# Reading a nanobody interface on an EF-Tu/EF1A C-terminal domain protein

The target was a protein from Xanthomonadaceae containing a translation elongation factor EF-Tu/EF1A C-terminal domain, and the sequence used may represent a single domain of it.

Target sequence: MNPDVAIEVRFKTPDEGGRTKSIKAQTYSCPMLIDEEGYDCRLLLKGDEILLGERYVIDVKFMNADLVLPKLFVDKAISLWEGKIIATGRILRIYS

The site consisted mostly of strands and their adjoining loops. It ran from target residues L45, K46 and D48 through the E54 to V57 stretch, and on to V74, D75, R90, L92, R93 and I94. The binder was a nanobody of 122 residues.

Starting binder: QVQLQESGGGLVQAGGSLRLSCAVSGSDLSSFRMGWYRQAPGKQREFVASIFSDGDTNYRDSVKGRFTISRDNAKNTVYLQMNSLKPEDTAVYYCNALSVKGVSVGKAYEYWGQGTQVTVSS

Folding the sequences together gives this model.
Amino acid sequence: MNPDVAIEVRFKTPDEGGRTKSIKAQTYSCPMLIDEEGYDCRLLLKGDEILLGERYVIDVKFMNADLVLPKLFVDKAISLWEGKIIATGRILRIYS
Amino acid sequence: QVQLQESGGGLVQAGGSLRLSCAVSGSDLSSFRMGWYRQAPGKQREFVASIFSDGDTNYRDSVKGRFTISRDNAKNTVYLQMNSLKPEDTAVYYCNALSVKGVSVGKAYEYWGQGTQVTVSS
């Protein structure tokens, strides 16, 4: 799967109102909030565990990349959403 | 302990050039994503340029064609060549390093320099 962007991101801890458990999966799907609008994306985790409260660099694929990519630039703030904001971060790299 | 030290800032007339340097100590920079950010008084810090370990570069639109980021892994140093400087480029320029540790999805560690002032007079 060819990623569209790389993000630098931190998942909130439970005390910060985030998830209660870490994520360990090949992929994790959720909306990414860009300018307060949600766009479906897939985090490419490759079976690794994402600990809450730690910062990570993660490759991301968008379901509708043509719609999303024009809104993005390096260092743009983004969030991840699952009924509430569960992570915050920024665009680190946009793949050609 | 990773430390970043910027140098090369100063006062320059519009249209002039400066070359900023960022010396990295405490780690080898060859695997880092390196970047330059700037902050003008009363404004938020903004991205200027980045260079990945594979040599890929990104630039803020307003500096494309005027600024060039480069790295010299043998000297453990990153440069920002700034040409055709404009008064709106006046800011404190910060070197930034992003280290990723892990076997696949790696934890990110970020380091900042203390900044170097660039002042562009009209």

Residues are numbered sequentially along each chain, not by an antibody scheme. At the start, the binder's CDR3 lay along target R55 to V57 and reached D48, CDR2 faced target V74, L92 and R93, and framework Y37 and F47 met target D75.

All structures and effects described here are a structural model's predictions and have not been verified by experiment. Each mutant was built from, and compared with, the best design so far, called the reference.

## 1. D54W

The CDR2 substitution D54W was predicted to destabilize the complex severely. The aspartate had formed a salt bridge with target R93, whereas the tryptophan mutant could not be placed on the target with confidence. With no reliable structure to inspect, the cause remained uncertain: the lost charge, the bulky ring or both could have mattered. The starting design remained the reference.

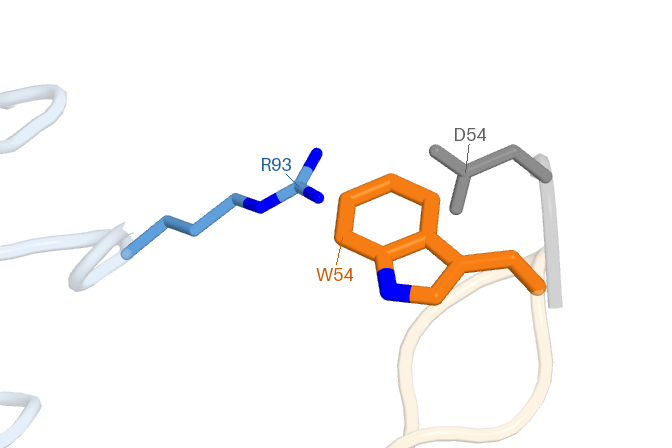
D54W beside target R93, with the old side chain in gray, the new one in orange and the target residue in blue. Only one of the repeated predictions is pictured each time, with dashes for its possible hydrogen bonds; a bond that most other predictions lack is treated as absent in the text.

## 2. N58Y and G106K

With N58Y in CDR2 and G106K in CDR3, predicted affinity increased. Binder N58 had touched only target V74. The tyrosine kept that contact, lay against target R93 and hydrogen-bonded to the backbone of target I94, a combination suited to a broad ring with a polar tip. At binder position 106, lysine preserved glycine's backbone hydrogen bond with target V57. The new contacts pointed toward the tyrosine, although the two effects could not be separated here. Both substitutions entered the reference.

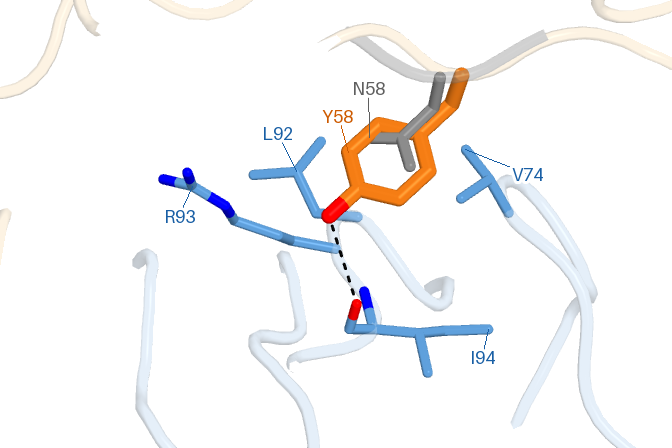
N58Y with target V74, L92, R93 and I94.

## 3. Y58L

Y58L produced a large predicted loss. Leucine still touched target R93 but gave up V74 and the hydrogen bond to the I94 backbone. Elsewhere, binder F47 lost contact with target D75, and binder K107 with target E54. Leucine is shorter than tyrosine and has no hydroxyl, so hydrophobicity alone appeared insufficient here. The reference kept Y58.

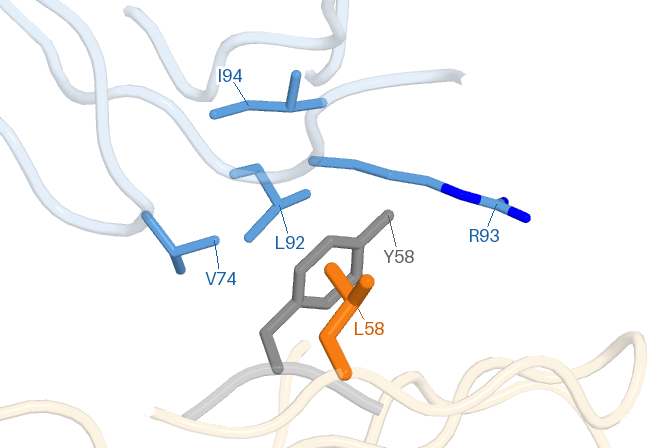
Y58L with target V74, L92, R93 and I94.

## 4. R33F

In CDR1, R33F was expected to hurt binding badly. Binder R33 had sat close to target R90, a pairing of like charges that would normally repel. Phenylalanine removed that pairing and rested against target L92. Both changes looked favorable on paper, so the contacts did not explain the result. The arginine stayed.

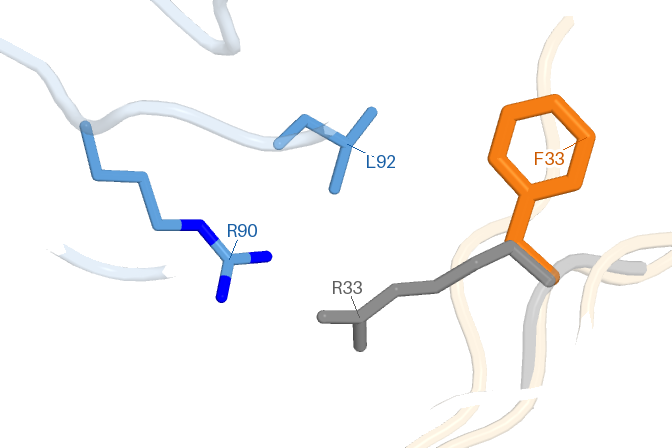
R33F near target R90 and L92.

## 5. F52I

The CDR2 substitution F52I was predicted to be damaging. The phenylalanine ring had covered target L92 and R93, but isoleucine made no lasting contact. Binder D54 and D56 also lost their salt bridges to target R93, and binder F47 left target V74.

New contacts appeared, from binder R33 and S50 to target D75 and from binder L98 to target E8, but evidently did not compensate. The spread of changes suggested that the ring helped seat the whole loop. F52 was retained.

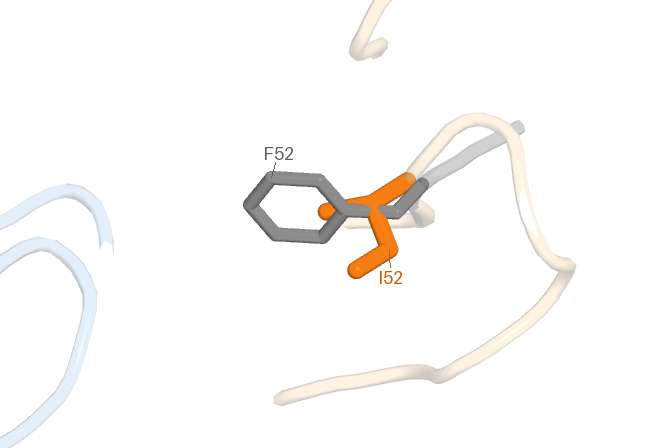
F52I, with the previous binder laid onto the new pose and no target residue close enough to draw.

## 6. V103T

A predicted gain came from V103T in CDR3. Valine had no consistent contact with the target, and threonine only grazed target D48. The two side chains are similar in shape, but threonine replaces a methyl group with a hydroxyl, which plausibly suited the neighborhood of a carboxylate. So faint a contact could not fully explain the gain. This mutant became the reference.

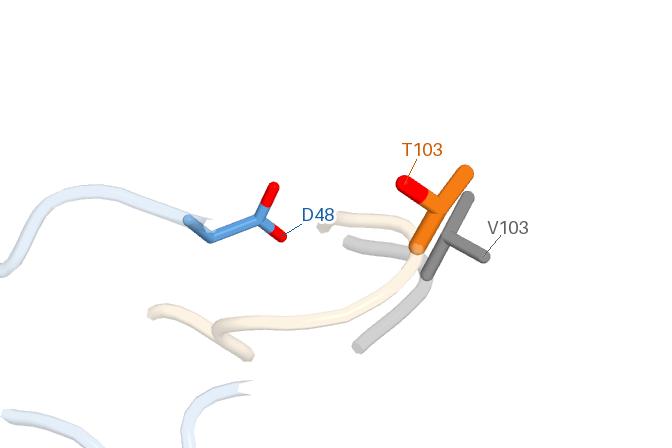
V103T beside target D48.

## 7. F52I with T103 in place

When F52I was made in the updated reference, predicted affinity decreased sharply. Isoleucine again failed to replace the ring's contacts with target L92 and R93. The salt bridges from binder D54 and D56 disappeared, as did the contact between binder F47 and target V74. Binder R33 and S50 engaged target D75, and R33 also bonded to the target L92 backbone. A similar rearrangement in two backgrounds strengthened the inference that F52 organized this region, and it stayed.

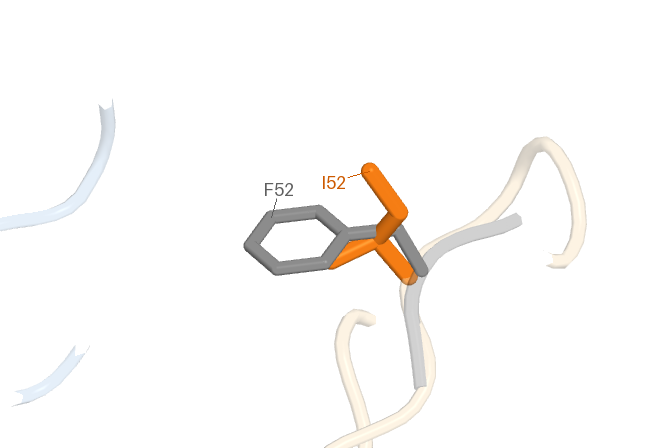
F52I in the T103 background, with the previous binder overlaid on the new pose and no target residue within drawing range.

## 8. D54K and D56E

Together, D54K and D56E were predicted to be tolerated, with little change either way. Lysine at binder position 54 lost the salt bridge to target R93 and found no regular partner, while glutamate at binder position 56 maintained a bridge to that arginine.

The bridge from position 54 was therefore dispensable, at least alongside E56. In hindsight, D54W may have suffered more from its rigid bulk than from the missing charge. Neither substitution was carried forward.

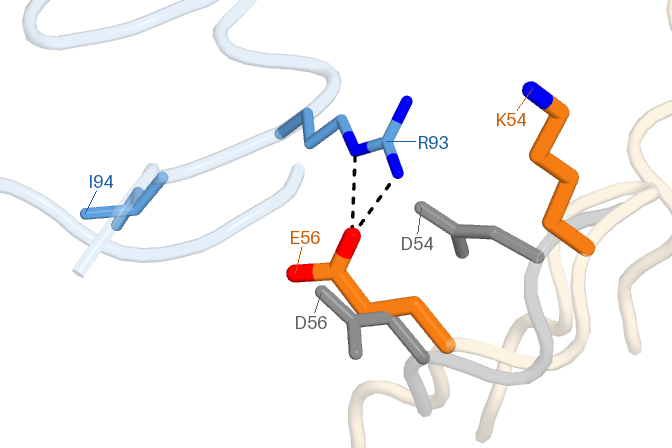
D54K and D56E near target R93 and I94.

## 9. R33M

R33M was predicted to destabilize the complex. Like phenylalanine, methionine ended the like-charge pairing with target R90 and touched target L92. Because methionine is slim and flexible, an awkward ring could not be the whole explanation at this position. Arginine's charge or hydrogen-bonding ability may have contributed in a way the reference's contacts did not reveal. R33 was kept.

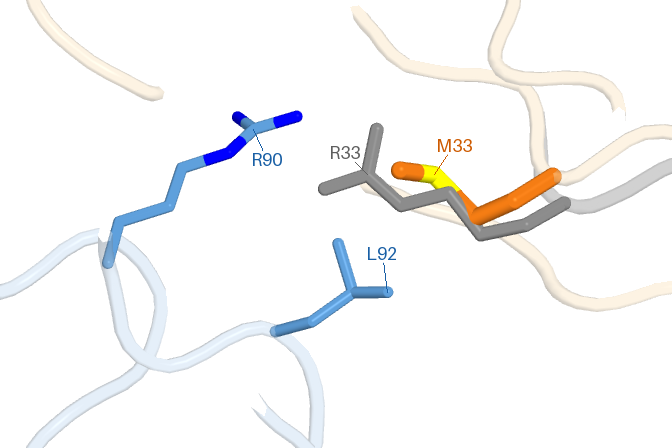
R33M near target R90 and L92.

## 10. D56Y and S104L

Combining D56Y in CDR2 with S104L in CDR3 lowered predicted affinity. The new tyrosine still touched target R93 but could not form a salt bridge. It also took over the hydrogen bond to the target I94 backbone from binder Y58, which lost R93 and touched target F73 instead. The two tyrosines seemed to compete for one spot.

Binder S104 had contacted target K46 and hydrogen-bonded to target D48 through both side chain and backbone. Leucine merely leaned on D48. Either substitution could have caused the loss, and both were dropped.

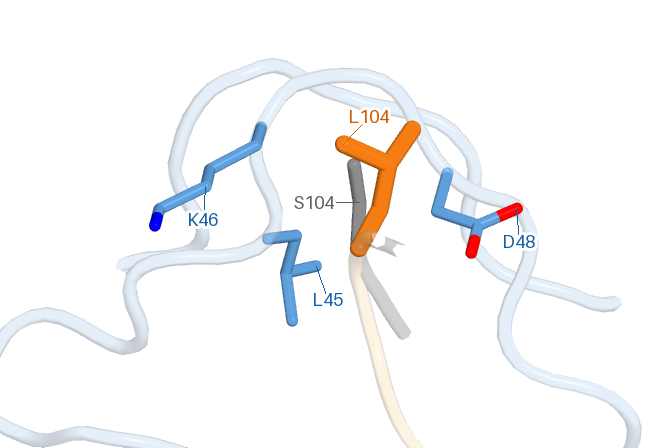
S104L with target L45, K46 and D48.

## 11. K107R

Predicted affinity was essentially unchanged by K107R in CDR3. Both side chains lay against target E54 and Y56 and formed a salt bridge with E54. A long, positively charged residue of either kind apparently served, and the reference kept its lysine.

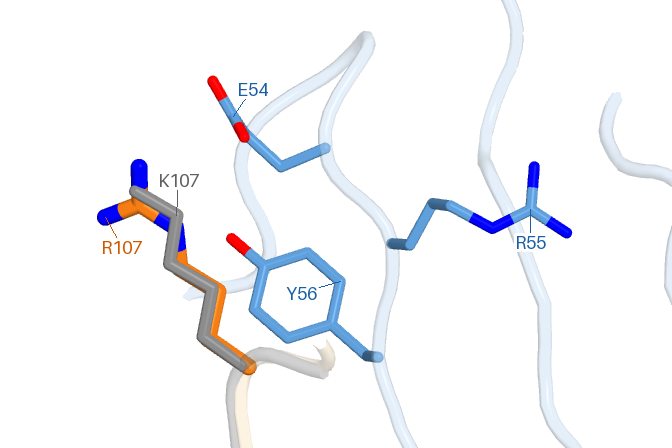
K107R with target E54, R55 and Y56.

## 12. L98I

Also in CDR3, L98I was expected neither to help nor to hurt. Isoleucine preserved leucine's hydrophobic contact with target L92, suggesting that the exact branching mattered little. L98 remained.

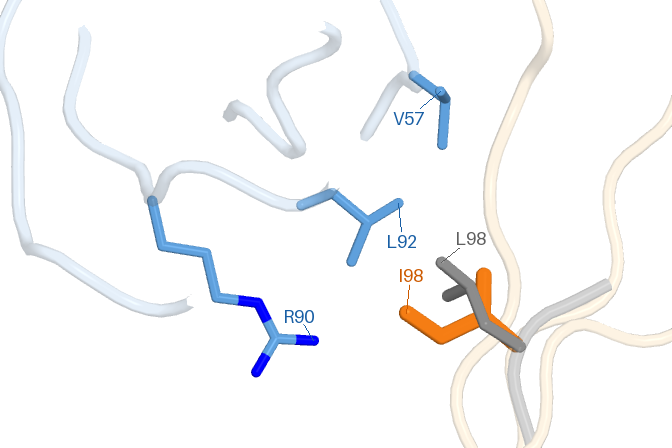
L98I near target V57, R90 and L92.

## 13. F52W and D54T

The CDR2 pair F52W and D54T gave a predicted loss. Tryptophan contacted target L92 and R93 as phenylalanine had, while threonine replaced the salt bridge to R93 with a hydrogen bond. The larger ring gained no new partner and the polar interaction was probably weaker, but neither substitution could be blamed individually. The reference was unchanged.

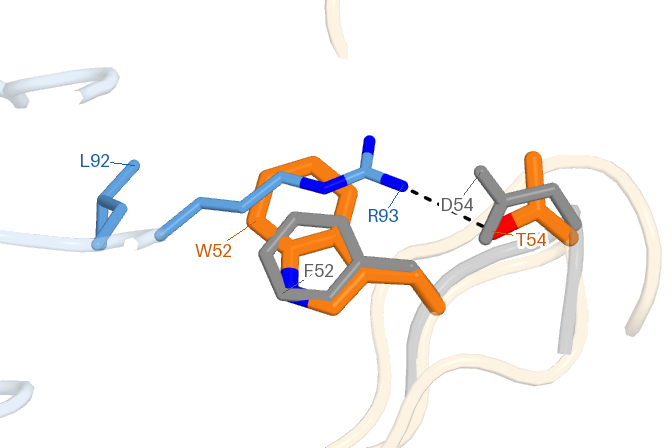
F52W and D54T with target L92 and R93.

## 14. S104Y

S104Y was predicted to stabilize the complex. Tyrosine gave up serine's side-chain hydrogen bond to target D48 but kept the backbone one, and it spread across target L45, K46 and D48. Its neighbors also gained contacts: binder T103 hydrogen-bonded to target D48, binder V105 reached target E49, and binder K106 touched target V57. Binder K107 lost some packing against target E54.

The ring probably helped by covering more of the target loop while threonine supplied a partner for D48. Leucine, tried here alongside D56Y, had shown neither that coverage nor the backbone bond. Y104 joined the reference.

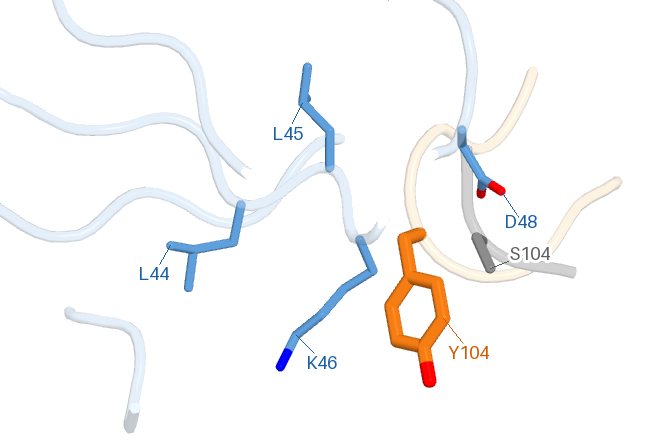
S104Y with target L44, L45, K46 and D48.

## 15. K106I

Predicted affinity decreased with K106I. The backbone hydrogen bond with target V57 survived, but the packing against that residue did not. Binder Y104 also lost target L45, and binder V105 lost target E49. Glycine and lysine had both been accommodated here, so isoleucine's branching next to the backbone may have disturbed the loop. K106 stayed.

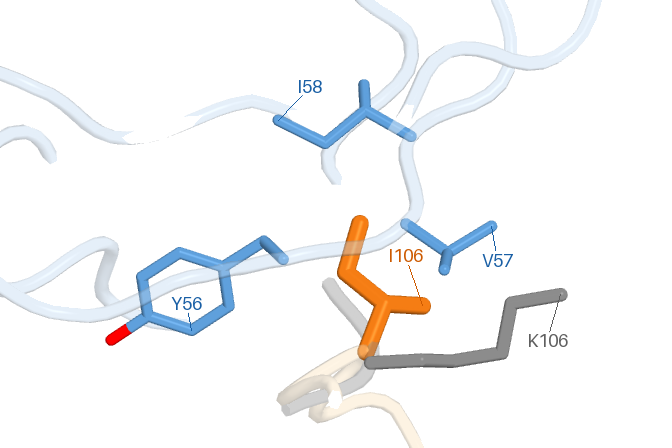
K106I with target Y56, V57 and I58.

## 16. R33I and F52W

R33I together with F52W was expected to hurt. In this reference, binder R33 touched target L92 as well as lying near R90, whereas isoleucine made no persistent contact. Tryptophan again covered target L92 and R93. Binder Y58 lost its packing against target I94 and binder V105 lost target E49, although binder K107 regained packing with target E54. The loss matched the earlier results at position 33, but F52W, never tested alone, could have shared the responsibility. Neither was kept.

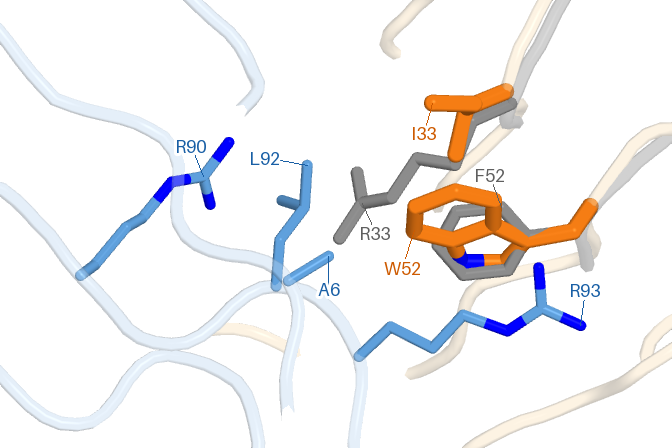
R33I and F52W near target A6, R90, L92 and R93.

## The final design and what the predictions favored

The best design was mutant 14, carrying N58Y, V103T, S104Y and G106K. It showed a large predicted gain over the start, and its interface was modelled with confidence.

Final binder: QVQLQESGGGLVQAGGSLRLSCAVSGSDLSSFRMGWYRQAPGKQREFVASIFSDGDTYYRDSVKGRFTISRDNAKNTVYLQMNSLKPEDTAVYYCNALSVKGTYVKKAYEYWGQGTQVTVSS

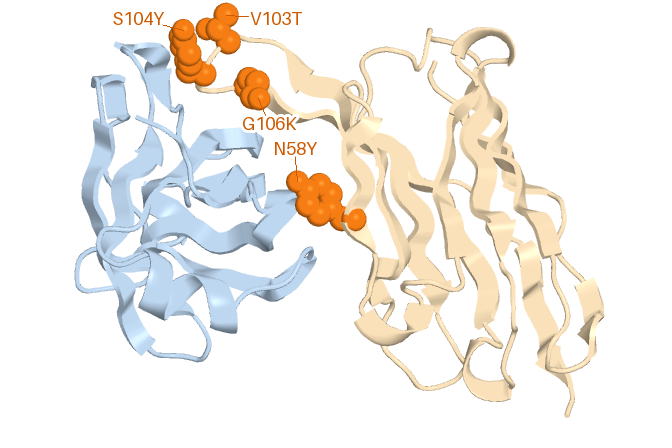
The final complex, with the target in pale blue, the binder in pale orange and the side chains that differ from the start as orange spheres.

Around target V74, L92, R93 and I94, the predictions favored phenylalanine at binder position 52 and tyrosine at 58, where the hydroxyl could reach the target backbone. An acidic partner for target R93 appeared useful, although the one at binder position 54 could be spared when glutamate occupied 56. They also favored arginine at binder position 33, despite its closeness to target R90.

In CDR3, they favored a small hydroxyl-bearing residue at 103 beside target D48, tyrosine at 104 over target L45 and K46, and lysine over isoleucine at 106. Leucine or isoleucine served at 98, and lysine or arginine at 107. The backbone bonds from binder 104, 105, 106 and 108 to target D48, V57 and R55 were part of the final interface. So were binder Y37, F47, V100, V105 and E110, whose side chains were never varied.

The predictions argued against aliphatic replacements for the rings at binder positions 52 and 58, tryptophan at 54, and hydrophobic residues at 33. Less firmly, since these came only in paired substitutions, they discouraged tryptophan at 52, tyrosine at 56 and leucine at 104.